# Reading an antibody interface on a histidine kinase

A lone tyrosine sits among aliphatic and acidic side chains at this site on a histidine kinase, the target of an antibody Fv.

Target sequence: MNTNKKNIDLSVICDDHWDVVFDHLRLGFWELSIATGILRSTRSFKENFGYPPDGVLNYESVLGLILPEDLDHVQDEIELTVTREKNSYDVLYRIRRPDGKIRWIKADGILSQQDGESLKLIGTTLDVTDLKPS

Starting design: VH: QVQLVQSGAEVKKPGASVKVSCKGSGYNVKLYFIHWVRQAPGQRLEWIGEIRPYDGVTKYNQKFKGRVTLTVDISASTAYMELSSLRSEDTAVYYCARARLFVQSNFDIWGQGTLVTVSS VL: DVVMTQSPLSLPVTPGEPASISCRSSQSLVTEDEEIRVNWYLQKPGQSPQLLIYGVPYRASGVPDRFSGSGSGTDFTLKISRVEAEDVGVYYCMQGTYYPHTFGQGTKVEIK

Predicted structure:
């Protein structure tokens, strides 16, 4: 018996293929452990920053790619979300990729805690340079 | 202007305690760890411990186990280090320094230092 | 505790010339996530320390590009491409990978 839902569960549509869909969209995923500061990320996250998809890109490395003018703002917004002064992390910033090119990154995140797990900030990144007219 | 301003020099006898203050200004103090580091005359820098202001979580160098207490008063933007059972080898300049939450070893702003002299 | 060993401990320099300071750790500083937290601080005469380099190669805000850091594993280097008179003081390396955080002995840089 099929239910007539307004929304289809993602698991029904994407089964074993949603990493293919997300990689096609070039949508990066990331999680930052609040306790340890360890950043884990997907292949598309690394590619958004101009890194090999199987490479290592930790929190300090990401900071090192952000243009100096944007760095304090990005760090403030992450930390305001962690301290619960903001409900979510939502920033637009510029990076200099290892190849020297300047790219615009849209990053979004929320605090998340699953039962039996430590607190994390989880979210997405997207290179939106081609959407920026300036 | 971002700065950390520490309390003035202290002279103590062996066995006493000292409490050094570190007042932050020009920034959101909840977003930064406060670390304490000391430097005895002619010696290298020595890390004492850290405190995370928004929840008060601390970590201490085990060398000072049981003698050091770090606290923070967020409403006063002031961190404190209390060192008890003072010995002559505790004579040093004591610094506070700040670091961002996820880069907690990057001490980007330091206080001016507080000389603590322990003598009989 | 991780021991950080600097070389040289005293470094007389001529302005305009390069300088190099070595720092060696008693154990590998590479964590499971391949993070390496090695920082360099400068303590100018009569001043508090100031951060120059963090996370091995990254310059702190406002630090001139004549300062560069490098290294991996147990061996780390601070280079000054052209020393200026304002660069005198004591340079400390620090590891932040393991608790307690530990500093090198310092390298006193002074003008010949």
């Amino acid at each position: 018996m099929n239910t007539n839902k307004k929304n289809i569960d993602l698991s029904v549509i994407c089964d074993d293929h949603w990493d293919v869909v997300f990689d096609h969209l070039r949508l990066g995923f990331w999680e930052l452990s609040i306790a340890t500061g360890i950043l884990r990320s997907t292949r598309s996250f690394k590619e958004n920053f101009g890194y090999p998809p199987d490479g290592v890109l930790n929190y300090e490395s990401v900071l090192g790619l952000i243009l100096p003018e944007d760095l304090d703002h990005v760090q403030d917004e992450i930390e305001l979300t962690v301290t619960r002064e903001k409900n979510s992390y939502d920033v637009l910033y510029r990076i200099r990729r290892p190849d020297g090119k300047i790219r615009w990154i849209k990053a979004d995140g929320i605090l998340s805690q699953q039962d039996g797990e430590s607190l994390k900030l989880i979210g997405t990144t997207l290179d939106v340079t081609d959407l920026k007219p300036s | 202007q971002v700065q950390l301003v520490q309390s003035g020099a202290e002279v103590k006898k062996p066995g006493a305690s000292v409490k050094v203050s570190c007042k932050g200004s020009g920034y959101n103090v909840k977003l930064y760890f406060i670390h304490w580091v000391r430097q005895a005359p002619g010696q290298r820098l020595e890390w004492i411990g850290e405190i995370r202001p928004y929840d008060g979580v601390t970590k201490y160098n085990q060398k000072f186990k049981g003698r050091v207490t770090l606290t923070v008063d967020i409403s006063a933007s002031t961190a404190y280090m209390e060192l008890s059972s003072l010995r002559s080898e505790d004579t040093a300049v004591y610094y506070c320094a700040r670091a961002r939450l996820f880069v907690q070893s990057n001490f980007d702003i330091w206080g001016q230092g507080t000389l603590v002299t322990v003598s009989s | 505790d991780v021991v950080m060993t600097q070389s040289p401990l005293s470094l007389p320099v001529t302005p305009g010339e390069p300088a190099s300071i070595s720092c060696r750790s008693s154990q590998s500083l590479v964590t499971e996530d391949e993070e390496i937290r090695v920082n360099w601080y400068l303590q100018k005469p009569g001043q508090s320390p100031q951060l120059l380099i963090y996370g091995v190669p990254y310059r702190a805000s406002g630090v001139p590009d004549r300062f560069s850091g490098s290294g991996s594993g147990t061996d780390f280097t601070l280079k000054i491409s052209r020393v200026e008179a304002e660069d005198v003081g004591v340079y400390y390396c620090m590891q932040g990978t393991y608790y307690p955080h530990t500093f090198g002995q310092g390298t006193k840089v002074e003008i010949k």

Every structure and effect described here is computed, and none is measured. Binder residues carry H: for the heavy chain or L: for the light chain, while target residues have no prefix. Numbering is sequential along each chain. Each candidate applies one or more swaps to the best design so far and is compared with it.

## 1. What do H:R100N, H:F102L and L:D33V do together?

Prediction: They bring a large predicted loss. In the starting design, H:R100 in CDR-H3 forms salt bridges with D72, D76 and E79. Nearby, H:F102 nestles among L32, I34, G37, Y59, I78 and V82, while L:D33 in CDR-L1 rests against I38. The candidate cannot be placed reliably on the target, and no single swap can be blamed.

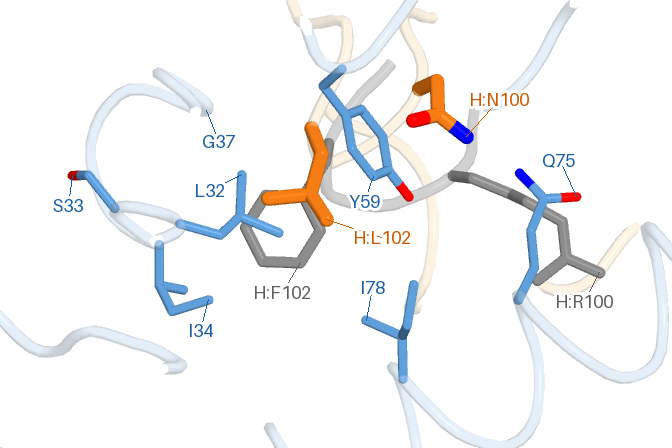
H:F102L and H:R100N near L32, I34, Y59, Q75 and I78, with old side chains gray, new ones orange and target residues blue. Here and below, any dashes link polar atoms that lie close in one sampled model; the discussion ignores those that don't recur across predictions.

## 2. How does H:R100P fare alone?

Prediction: It underperforms badly in silico. Proline cannot pair with the three acidic residues on the target helix, and it also restricts the loop backbone. No dependable arrangement of the complex emerges, but losing the arginine's salt bridges is a likely cause.

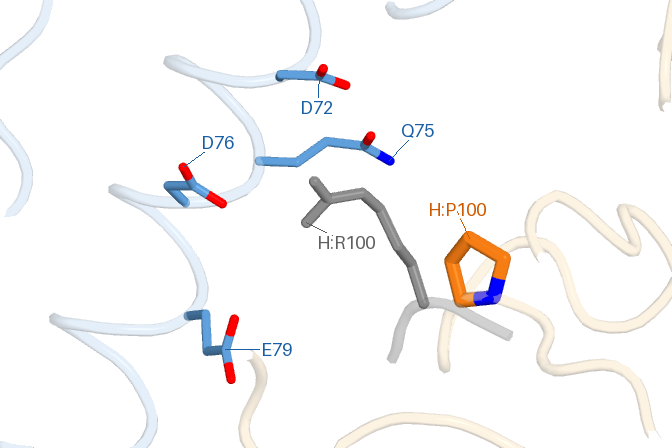
H:R100P beside D72, Q75, D76 and E79.

## 3. What follows from H:K30S?

Prediction: The candidate is about level by the score and is not kept. H:K30 in CDR-H1 forms a salt bridge with E85, whereas the shorter serine only grazes T83 and E85. This charge pair appears dispensable, perhaps because water competes for it.

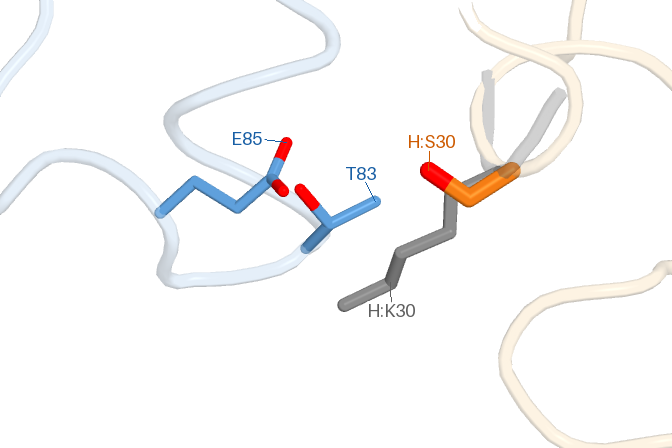
H:K30S beside T83 and E85.

## 4. What happens with H:R100P, H:V103K and L:T31N?

Prediction: The result is far inferior by the score. Before the swaps, H:V103 lies against Y59 and E60, and L:T31 has no lasting target contact. The new contacts are uncertain. Since H:R100P causes a large loss alone, little can be learned about its companions.

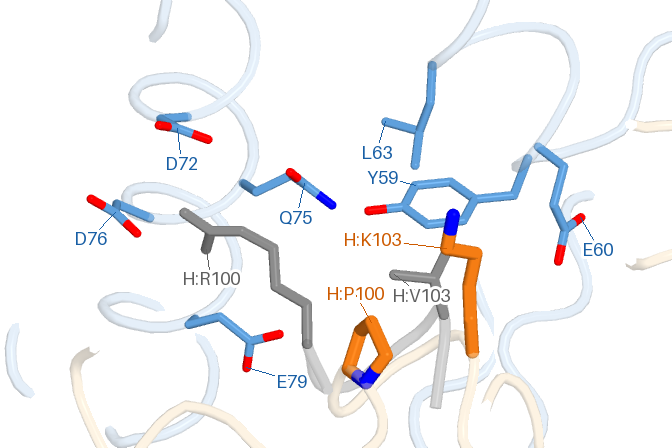
H:R100P and H:V103K with Y59, E60, D72, D76 and E79.

## 5. Where does L:E34G leave the design?

Prediction: It roughly ties in silico, so the starting design stays. L:E34 in CDR-L1 leans on V56, while glycine makes only a glancing contact with N58. The glutamate side chain seems to contribute little overall.

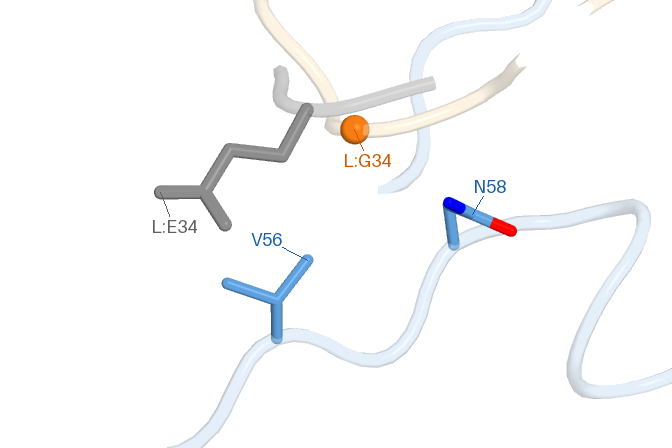
L:E34G near V56 and N58.

## 6. What is the effect of H:L31S, H:Y54H and H:R100Y?

Prediction: A large predicted loss follows. H:L31 originally covers E79 and L80, and H:Y54 in CDR-H2 meets T83. Serine and histidine offer less nonpolar surface, and tyrosine at H:100 has no positive charge for the acidic helix. Any of these could matter, and the modelled complex is too uncertain to separate them.

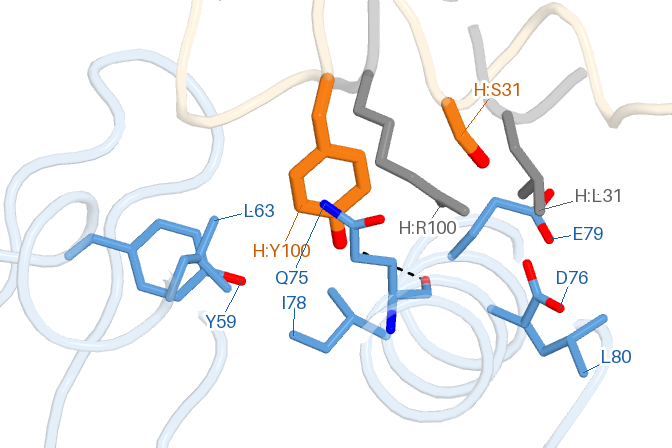
H:R100Y and H:L31S with Q75, D76, E79 and L80.

## 7. How do H:K30R, H:R100H and L:D33A compare?

Prediction: They underperform by a wide margin in silico. Arginine preserves the charge that pairs H:30 with E85, while alanine trims the side chain next to I38. Histidine at H:100 is short and mostly neutral, making it a plausible culprit, though there is no trustworthy geometry to confirm this.

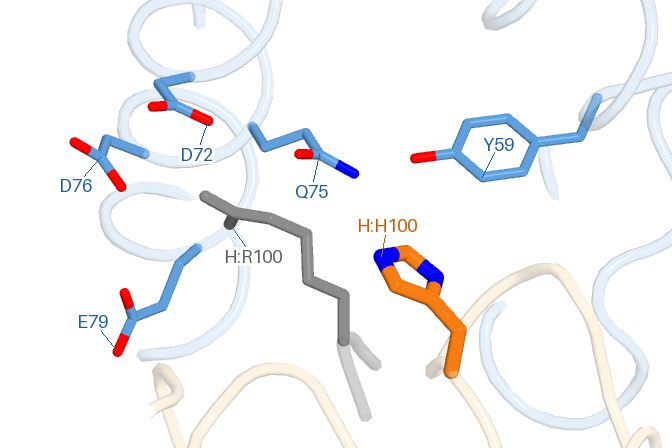
H:R100H among Y59, D72, Q75, D76 and E79.

## 8. What does H:F102H change?

Prediction: This candidate is inferior by the score. Histidine keeps a ring but brings polar nitrogens to a position surrounded by L32, I34, Y59, I78 and V82. Its placement is unresolved, but the result suggests that this pocket prefers a nonpolar occupant.

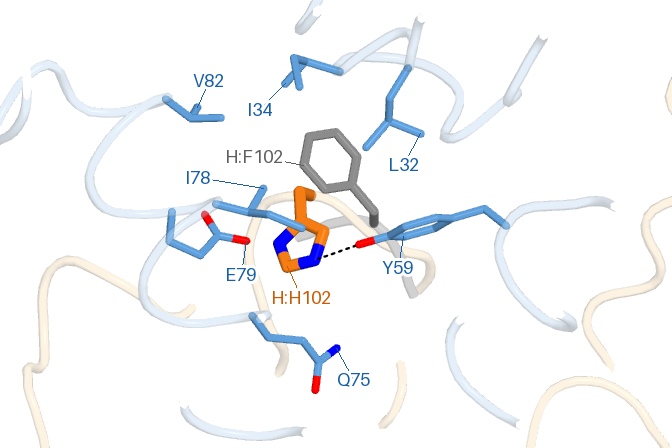
H:F102H with L32, I34, Y59, I78 and V82.

## 9. What comes of pairing H:F102W with L:Y58H?

Prediction: There is essentially no predicted change, and neither swap is kept. Tryptophan retains most of the pocket contacts and adds a hydrogen bond to the I34 backbone. In CDR-L2, L:H58 lies against E60, giving up the tyrosine's hydrogen bond to S61 and contact with G64. H:L31 also reaches D76. The gains and losses may offset each other.

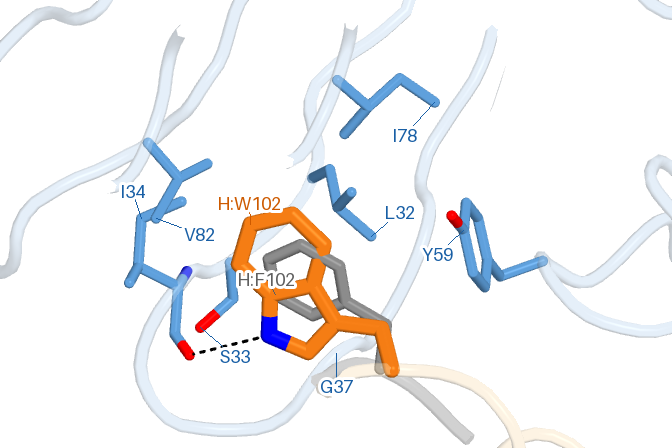
H:F102W with L32, I34, Y59, I78 and V82.

## 10. How does the design respond to H:N28G and H:R100K?

Prediction: It suffers a large predicted loss. Glycine removes the CDR-H1 side chain that hydrogen-bonds to E85. Lysine keeps the charge at H:100, but its single amino group may not span three acids as arginine's broad guanidinium does. With two swaps and no reliable placement, that remains an inference.

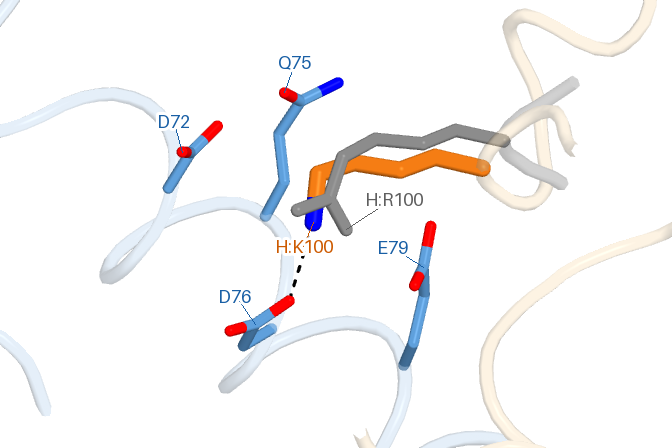
H:R100K beside D72, Q75, D76 and E79.

## 11. What about H:V103K, H:N106R and L:R37H?

Prediction: By the score, the combination is far inferior. All three original residues lie near E60: H:V103 sits against it and Y59, H:N106 brushes it, and L:R37 skims it and T36. Extra positive charge might seem suitable, but lysine and arginine could crowd this space. The new contacts are too uncertain to settle the cause.

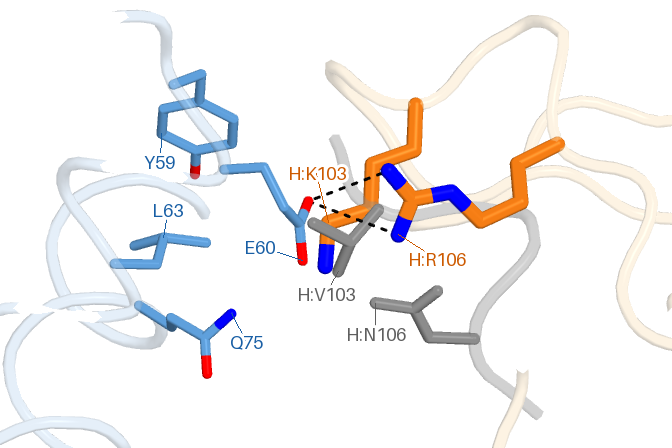
H:V103K and H:N106R near Y59, E60, L63 and Q75.

## 12. How does H:F102L fare alone?

Prediction: It strongly outperforms the starting design in silico and becomes the best design so far. Leucine keeps contact with L32, I34, Y59 and I78, gives up G37 and V82, and gains E79. The backbones of H:L101 and H:L102 now both hydrogen-bond to E79. Elsewhere, H:L31 reaches D76 and L:Y58 leaves G64.

A smaller nonpolar side chain may let the loop settle closer to the helix. Candidate 1 contains this same swap, which shows how accompanying changes can hide a benefit.

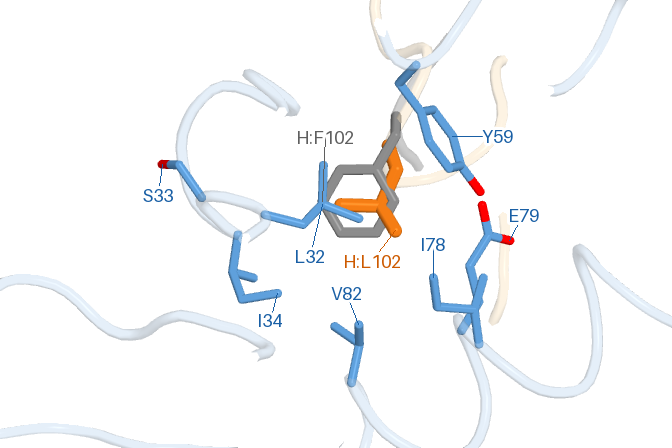
H:F102L with L32, I34, Y59, I78 and E79.

## 13. What do H:L101I and H:V103Q do together?

Prediction: They give a predicted gain, and both are carried forward. Where valine simply rests against Y59 and E60, H:Q103 hydrogen-bonds to E60 and Q75 and touches L63. Its neutral amide, both donor and acceptor, seems suited to these polar partners. H:I101 keeps contact with E79 and adds V82.

Both backbone hydrogen bonds to E79 disappear, as do the bonds from H:Q104 to A35 and from L:Y58 to S61. Meanwhile, L:E32 meets I38, and L:D33 gains hydrogen bonds with L39 and N58. Neither swap can take sole credit.

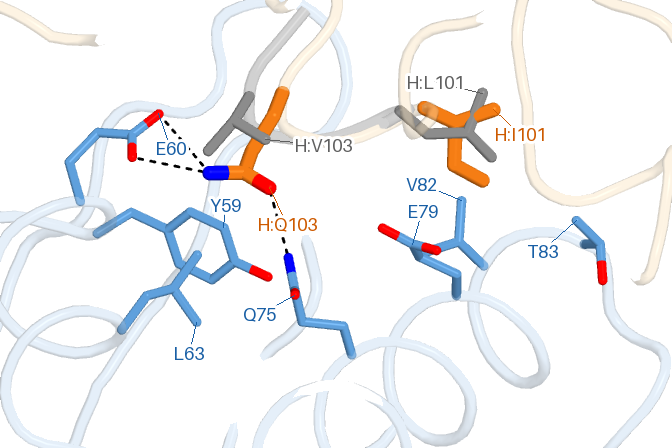
H:V103Q and H:L101I with E60, L63, Q75, E79 and V82.

## 14. What happens with H:Q104R, L:E35N and L:I36T?

Prediction: The candidate is superior by the score and becomes the best design so far. H:R104 turns a faint contact with A35 into a hydrogen bond to its backbone. L:N35 still lies against N58 and E60 but no longer puts a negative charge beside E60, probably easing repulsion. Neither residue at L:36 holds a steady target contact, and L:D33 loses its bond to the L39 backbone. The gain belongs to the three swaps as a group.

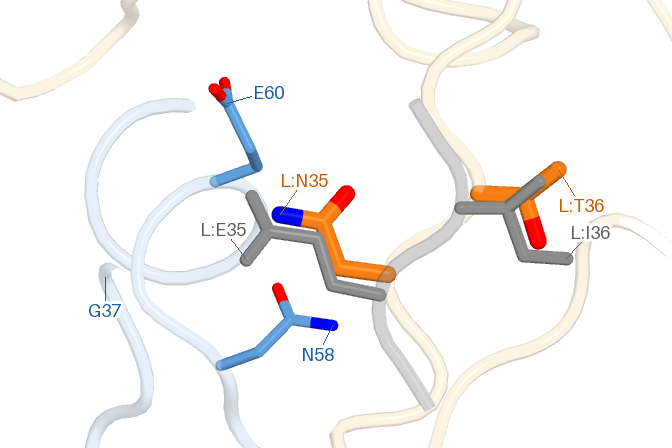
L:E35N and L:I36T with G37, N58 and E60.

## 15. Where do H:I101L and H:R104P leave the design?

Prediction: Performance in silico is about unchanged, and the pair is not adopted. Leucine keeps E79 but loses V82, proline gives up the bond to A35, and L:Y58 loses a contact with G64. H:L102 regains its backbone hydrogen bond to E79, which may compensate.

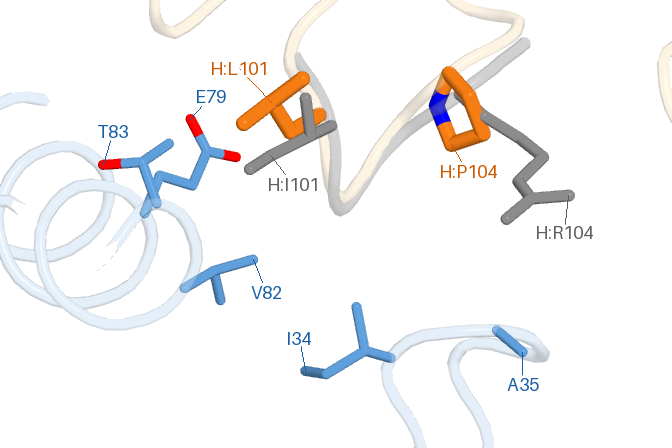
H:I101L and H:R104P near A35, E79 and V82.

## 16. What follows from H:Y54R?

Prediction: It underperforms in silico and is set aside. Arginine preserves the tyrosine's contact with T83 and adds a hydrogen bond to that residue's backbone, but brings positive charge close to R84. Although H:K30 regains a salt bridge with E85, H:L102 loses L32 and L:Y58 loses G64. Repulsion and poorer packing may outweigh the new bonds.

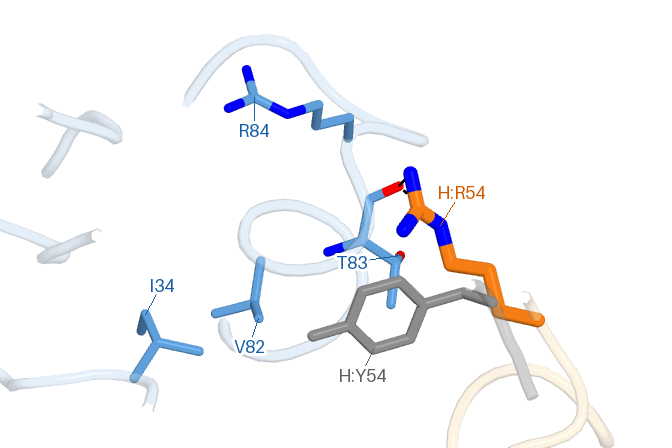
H:Y54R with I34, V82, T83 and R84.

## The resulting design

Candidate 14 is the overall best and is far superior to the start by the score. It carries H:L101I, H:F102L, H:V103Q, H:Q104R, L:E35N and L:I36T, and its interface is predicted with confidence.

Final sequence: VH: QVQLVQSGAEVKKPGASVKVSCKGSGYNVKLYFIHWVRQAPGQRLEWIGEIRPYDGVTKYNQKFKGRVTLTVDISASTAYMELSSLRSEDTAVYYCARARILQRSNFDIWGQGTLVTVSS VL: DVVMTQSPLSLPVTPGEPASISCRSSQSLVTEDENTRVNWYLQKPGQSPQLLIYGVPYRASGVPDRFSGSGSGTDFTLKISRVEAEDVGVYYCMQGTYYPHTFGQGTKVEIK

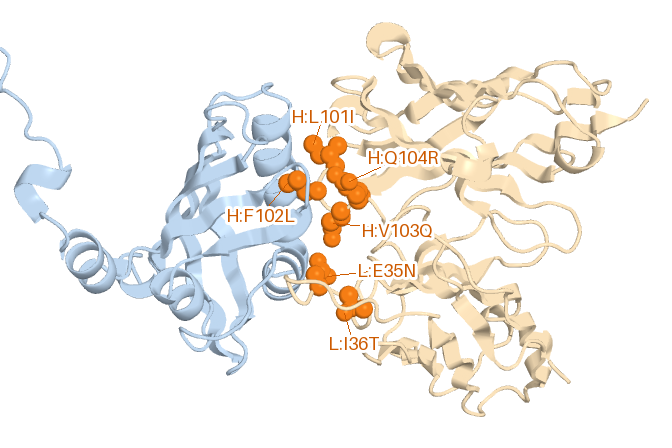
The whole final complex, with the target pale blue, the binder pale orange and side chains that differ from the start as orange spheres.

## What this target wants from a binder

The predictions favor an interface centered on CDR-H3, with arginine at H:100 facing D72, D76 and E79. Every candidate replacing it shows a large predicted loss, although only proline is tested alone. At H:102, they favor leucine in the pocket formed by L32, Y59 and I78.

Supporting preferences come from grouped swaps and are less certain: glutamine at H:103 between E60 and Q75, an aliphatic side chain at H:101, and a neutral amide at L:35. H:30, H:104 and L:34 appear more tolerant of change.

The predictions argue against histidine in the nonpolar pocket and arginine at H:54 near R84. More tentatively, they discourage both an acid beside E60 and a cluster of long basic side chains at H:103 and H:106.